# Shaping a minibinder for a putative phosphoesterase

A tyrosine on one of the target's loops lies at the heart of this binding site, with the second helix of an 85-residue minibinder resting against it. The target is the putative phosphoesterase SAMN05444392_102138 from Thermoactinomycetaceae, or possibly one domain of it.

Target sequence: MDFGIVAFPRKDVQDTANSFRKRYDPHYTFIPPHITLKEKFTADEEDLSHIVPKLSKIAKESQPFTIQINKVSHFHPVTSTIYLAIDEQKPLHDLHQKIHDIFPNTDHPYEFIPHVTIGQKMREEELHDVYGRLRMQTFDLFSIIDRFHLMYQLENKSWSIHQSFIFSDL

Starting binder: MKFEVFSKDLGFRLTAYMDDDGKLILELIVDGKTFTYKSKDKRDEEDFDKFKKAPEYIVEHSRSPEEPKKYFLSFSFVLSSLDEI

This is the structural model for those sequences.
Amino acid sequence: MDFGIVAFPRKDVQDTANSFRKRYDPHYTFIPPHITLKEKFTADEEDLSHIVPKLSKIAKESQPFTIQINKVSHFHPVTSTIYLAIDEQKPLHDLHQKIHDIFPNTDHPYEFIPHVTIGQKMREEELHDVYGRLRMQTFDLFSIIDRFHLMYQLENKSWSIHQSFIFSDL
Amino acid sequence: MKFEVFSKDLGFRLTAYMDDDGKLILELIVDGKTFTYKSKDKRDEEDFDKFKKAPEYIVEHSRSPEEPKKYFLSFSFVLSSLDEI
């Protein structure tokens, strides 16, 4: 079974993302606007029996924090993706690292780039055109992050919540 | 399939290839260190042709000795996030 780990930003960020995702994101109907904390992985029930308690511990050790989004960016040339760029925030990077550390060290070195996808699998010309318009817009969005979710993928490619992990109160 | 680029001025080398299992590999050699990305899933020749854009971009856009590693780390993140969540 395929899983992923995400956080969902608050409604106004989701509405803003969806205003673009309807046209530019083929995954629009499969999953709401989100921040990926751990990309898709395969696990059975035995694997989850070890993963879920570690996720619970991370959540209990975490406190709510805010994120801010002030611009769009893209991943061209590596992928044809345009996204809401999340300003660098230590708690978000720490959360990602703790979750990543649960999984085998077969992963390569990388730099976490937190984002909310608003378009993907775009033609190159379309990406440049859309980005050229959006880079001139002002964005002033923020969200509280107070939980994350273990998601599982259905046969129809939609994602559903398997389990939610709520942060501790201050 | 193999693609290799080198910057004498900035002292780095990048190699993109497919291994025997059909995985995409990107290697950066800089300052005597090797950094490696390996794809999770098997890929095909069309995927390799797109993949070559990563080392091409790094050679074209690096302007200082620390930039090849910075680009590599960003691209490793993007490449590992290719699928669907």

That tyrosine is the target's Y110. All structures and binding outcomes here come from computed models of the complex, not from measurement. Each step makes substitutions in the template, the best design so far, and is compared with it.

## 1. S74R

The binder's S74, in the second helix, only grazes the target's E111 and I113. What does a long, positively charged arginine do here?

Result: The design is predicted to bind better, and R74 joins the template. The arginine lies against the target's F75 and I113 and hydrogen-bonds to its Y83 and H74 backbone. It probably helps by reaching polar partners too distant for serine.

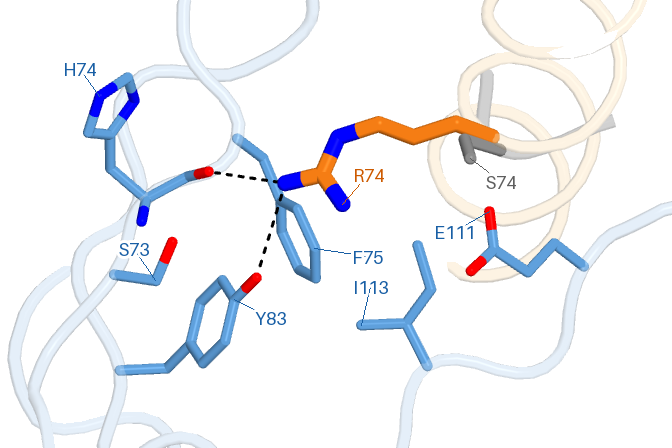
S74R near the target's H74, F75, Y83 and I113, with the old side chain gray, the new one orange and target residues blue. Only one of the repeated predictions is pictured each time, with dashes for its possible hydrogen bonds; the description keeps to bonds found in a majority of the models.

## 2. F77Y

In the same helix, the binder's F77 nestles among the target's Y110, E111, F112, I113 and H115. What happens when its ring gains a hydroxyl?

Result: F77Y is predicted to improve binding and is kept. The tyrosine has the same neighbors and no evident new hydrogen bond, so its own contacts do not explain the gain. Elsewhere, the binder's K38 replaces Y37 against the target's H108 and forms a backbone hydrogen bond with it.

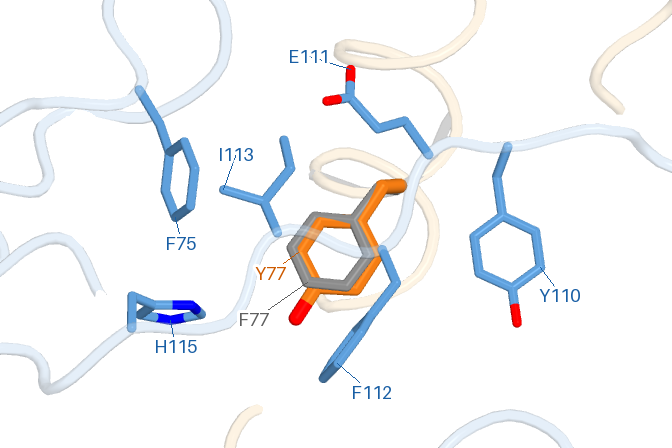
F77Y among target residues Y110, E111, F112, I113 and H115.

## 3. S76A+S80K

The binder's S76 rests against the target's Y110, while S80, one helical turn along, brushes the target's E39. How do alanine and lysine compare with these serines?

Result: The pair ranks better, and both carry forward. A76 stays against the target's Y110. K80 lies along that ring too and forms a salt bridge with the target's E39, despite the like charge of the target's K38 nearby. The salt bridge and alanine's preference for helices are both plausible contributors, and this step cannot separate them.

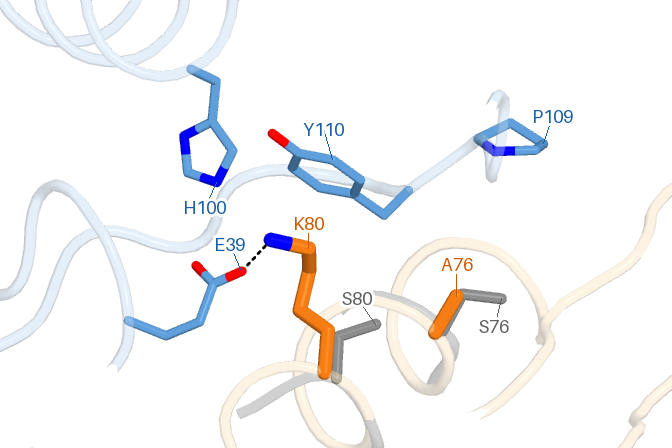
S76A+S80K beside the target's E39, P109 and Y110.

## 4. L79P

The binder's L79, late in the second helix, touches the target's V78. What follows when it becomes proline?

Result: The design is predicted to bind far worse, and the template keeps L79. The model finds no reliable placement for the binder. Proline lacks the amide hydrogen needed for helical hydrogen bonding, so it probably distorts the helix that carries much of the interface.

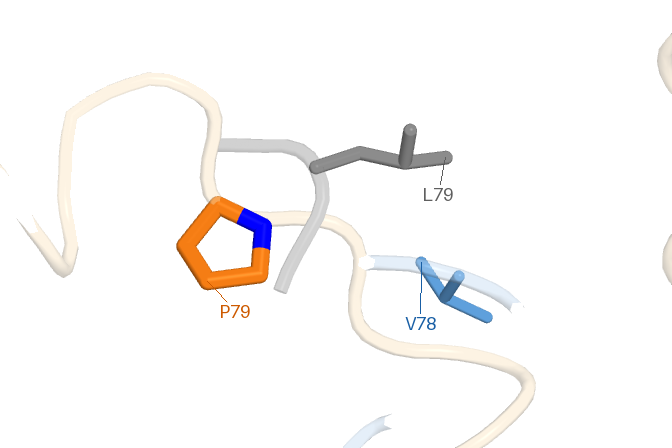
L79P with the target's V78.

## 5. L73F+F75Y

The binder's L73 lies along the target's P109, Y110 and E111, with a backbone-to-backbone hydrogen bond to E111. The binder's F75 covers the target's P77 and V78. What is the effect of enlarging both helix residues?

Result: This variant ranks far worse and is set aside. The binder's F73 keeps the hydrogen bond but no longer packs against the target's E111, and Y75 loses the target's P77. The binder's K38 also stops packing against the target's H108. A rigid ring at 73 may fit poorly, or a hydroxyl at 75 may be unwelcome on a nonpolar patch; neither is tested alone.

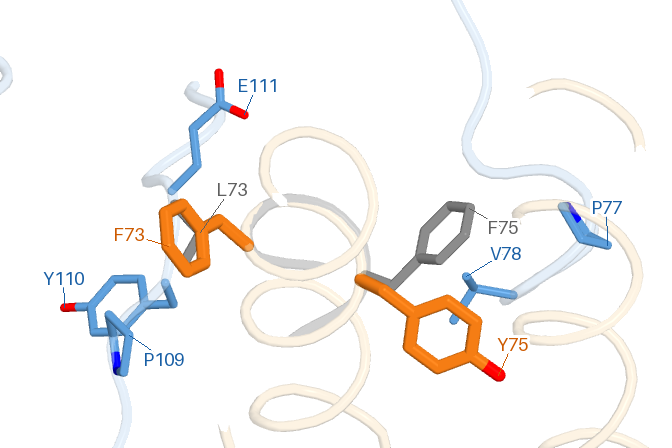
L73F+F75Y with target residues P77, V78, P109, Y110 and E111.

## 6. V78I+K80L

The binder's V78 sits against the target's F75, V78 and T79, and K80 pairs with the target's E39. How does the helix fare with isoleucine and leucine in their places?

Result: Together they are predicted to impair binding, so the template stands. I78 keeps valine's partners, and L80 still touches the target's E39 and Y110 but cannot form the salt bridge. The binder's R74 and F75 also lose some packing, and its K38 loses the hydrogen bond to the target's H108. The missing charge, the extra bulk at 78 or both could be responsible.

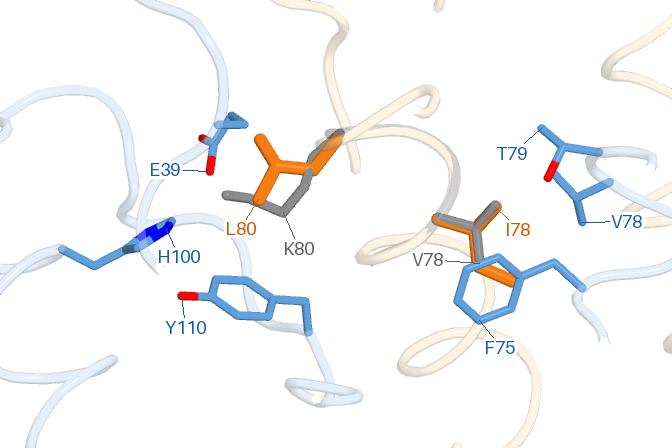
V78I+K80L near the target's E39, F75, V78, T79 and Y110.

## 7. K38R

On the binder's fourth strand, K38 leans against the target's H108 and hydrogen-bonds to it through the backbone. Does it matter which positive side chain sits here?

Result: The design ranks about the same, and K38 stays. R38 makes only a glancing contact with the target's H108, which suggests that this position's contacts add little to predicted binding.

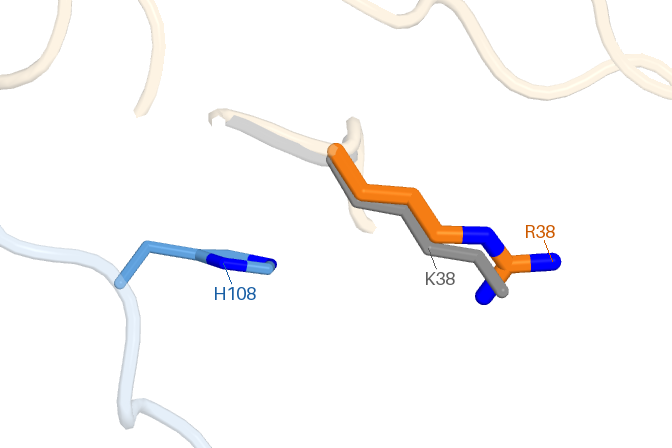
K38R next to the target's H108.

## 8. F72L

The binder's F72, in the second helix, just skims the target's P109. What does exchanging its ring for leucine do?

Result: F72L is predicted to bind far worse and is dropped. L72 has no consistent contact with the target, and the binder's T36 loses a backbone hydrogen bond to the target's H108. These changes seem too small to explain the outcome. The ring may instead support the binder's own fold, holding the helix in place.

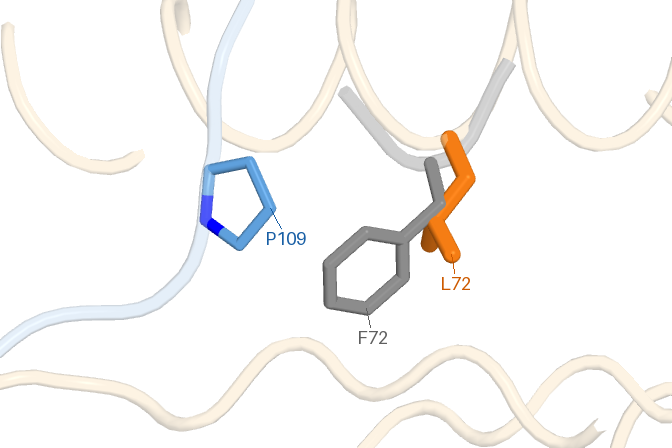
F72L near the target's P109.

## 9. V78M+D83S

The binder's V78 meets the target's F75, V78 and T79, whereas D83, in the binder's terminal loop, has no lasting partner on the target. What comes of methionine at the first position and serine at the second?

Result: The combination ranks worse, leaving the template unchanged. M78 trades the target's T79 for I113, and S83 touches the target's E39 and hydrogen-bonds to its K40 backbone. The binder's R74 gives up its hydrogen bonds to the target's H74 and Y83 for a salt bridge with E111, while the binder's E84 pairs with the target's K40. Methionine may be displacing the arginine at a cost the new contacts do not repay, though D83S could share the blame.

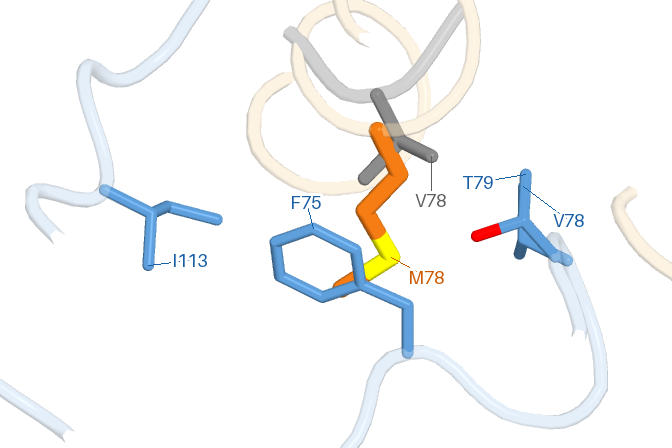
V78M among the target's F75, V78, T79 and I113.

## 10. V78I+D83L

The binder's V78 again starts against the target's F75, V78 and T79, with D83 making no regular contact. How does isoleucine behave when paired with a leucine in the loop?

Result: These substitutions are predicted to impair binding, and neither is kept. I78 loses the target's T79, and L83 finds no steady partner. Contacts around the target's H108 reshuffle, and the backbone hydrogen bonds from the binder's T36 and K38 disappear. Every variant with a larger residue at 78 has ranked worse, hinting at limited room, but each also carries a second substitution.

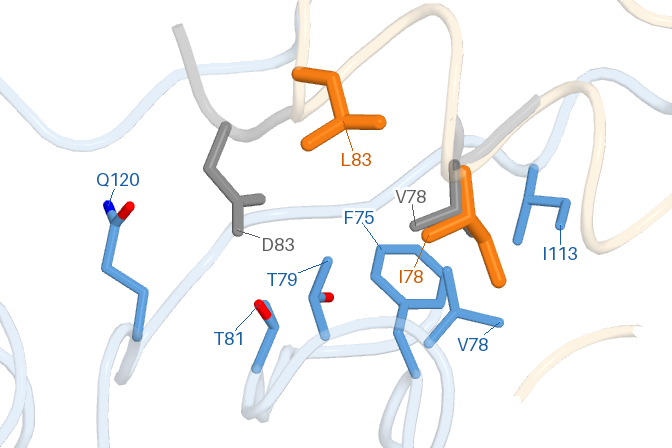
V78I+D83L with the target's F75, V78, T79 and I113.

## 11. A76V

The binder's A76 faces the target's Y110. What does a larger, branched side chain do against that ring?

Result: A76V is predicted to bind worse, so alanine remains. V76 still touches the target's Y110. Elsewhere, the binder's Y37 replaces K38 in packing against the target's H108, and the binder's K53 gains a salt bridge with the target's E124. Valine suits helices less well than alanine and may crowd a spot that accepts both alanine and serine.

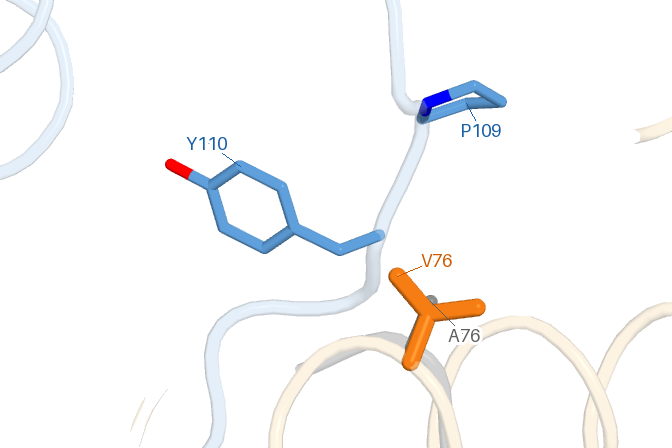
A76V beside the target's P109 and Y110.

## 12. L79M+I85D

The binder's L79 contacts the target's V78. Its last residue, I85, tucks among the target's G4, V6, I31, E39, M151 and W159, with a backbone hydrogen bond to the target's T36. What happens with methionine in the helix and aspartate at the tip?

Result: The design ranks far worse and is discarded. M79 still meets the target's V78, but D85 loses all of isoleucine's contacts and makes only a backbone hydrogen bond to the target's K40. A charged side chain is costly to bury in a largely hydrophobic pocket, so I85D is the likelier cause, although it is not tested alone.

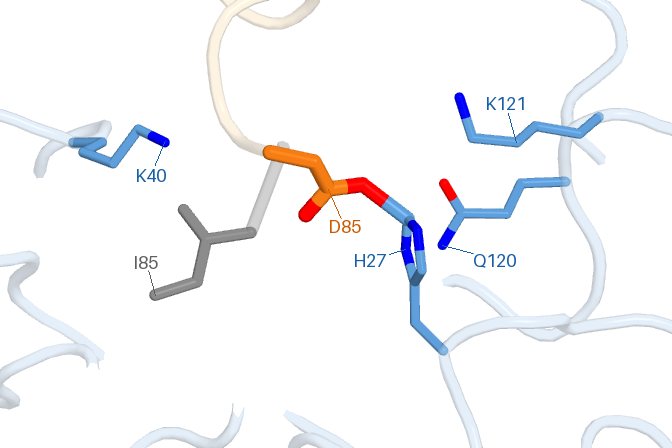
I85D near the target's H27, K40, Q120 and K121, with the old binder laid onto the new pose.

## 13. E84S

In the terminal loop, the binder's E84 makes only light contact with the target's W159. What changes with a short, neutral serine?

Result: Predicted binding is essentially unchanged, and the template keeps E84. S84 touches the target's E39, and both it and the binder's D83 form hydrogen bonds with the target's K40. The binder's I85 loses its contact with the target's E39. Polar bonds in a probably flexible loop may offer little over bonds to water.

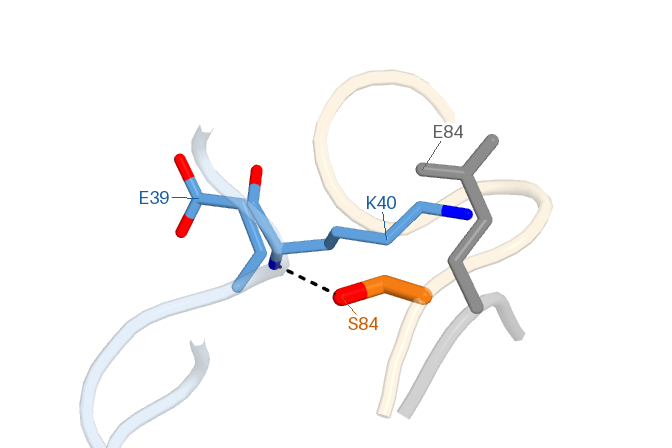
E84S beside the target's E39 and K40.

## 14. K38M

The binder's K38 has both packing and a backbone hydrogen bond with the target's H108. How does an uncharged side chain of similar length compare?

Result: K38M ranks about level with the template and is not adopted. M38 still rests against the target's H108, without the hydrogen bond. As lysine, arginine and methionine fare alike, neither the charge nor that bond appears essential.

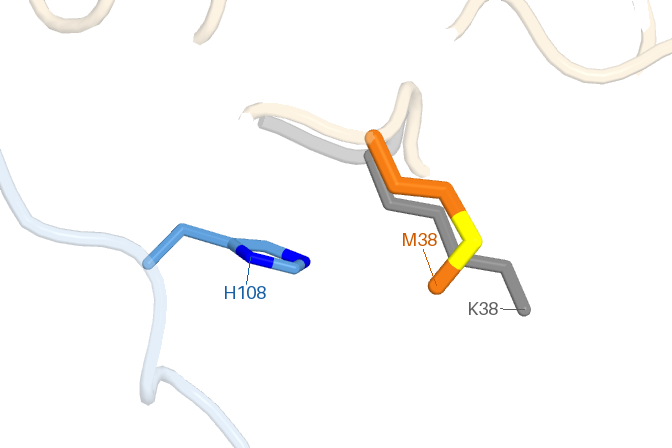
K38M next to the target's H108.

## 15. Y77V

The binder's Y77 is surrounded by the target's Y110, E111, F112, I113 and H115. What is the effect of a compact, nonpolar valine here?

Result: Y77V is predicted to bind far worse, and Y77 stays. The model can no longer settle on a trustworthy complex. Phenylalanine and tyrosine both span this site, whereas valine probably leaves much of it empty.

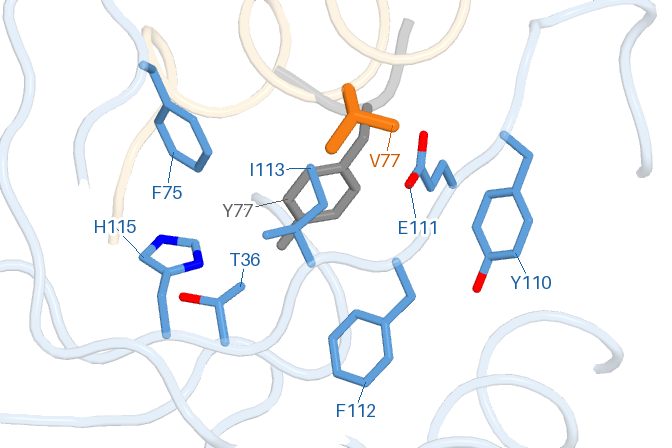
Y77V with target residues Y110, E111, F112, I113 and H115.

## Which design ranks best overall?

The template from step 3, carrying S74R+S76A+F77Y+S80K, is the best. It ranks far better than the starting binder, and its interface is predicted with confidence.

Final binder: MKFEVFSKDLGFRLTAYMDDDGKLILELIVDGKTFTYKSKDKRDEEDFDKFKKAPEYIVEHSRSPEEPKKYFLRFAYVLKSLDEI

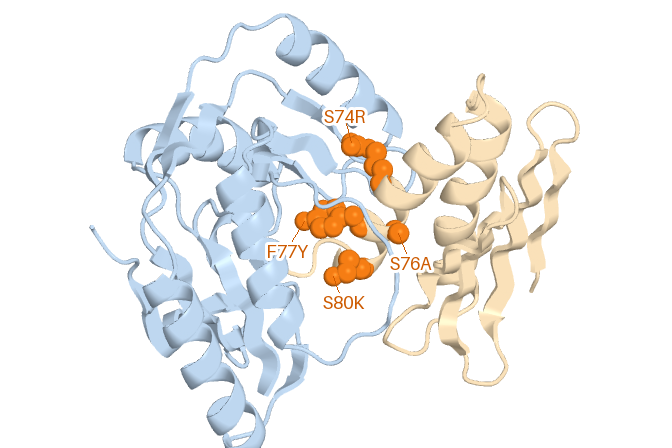
The whole final complex, with the target pale blue, the binder pale orange and the side chains that differ from the start as orange spheres.

## What does this target want from a binder?

The predictions favor an intact helix laid across two target loops, one bearing Y110 and the other F75 to T79. Binder position 77 needs an aromatic ring, with tyrosine ahead of phenylalanine. Arginine at 74 reaches the target's Y83 and H74 backbone. A small residue at 76 suits the target's Y110, and lysine at 80 complements its E39.

The models also favor keeping the binder's F72, despite its slight contact with the target. With less certainty, since they change only in pairs, they favor L73, F75 and V78 in the helix and a hydrophobic I85 in the pocket by the target's W159. Binder positions 38 and 84 tolerate the alternatives tried.

The changes to avoid, by these predictions, are proline at 79, loss of the ring at 72 or 77, and valine at 76, and probably also extra bulk at 78 or a negatively charged side chain at 85.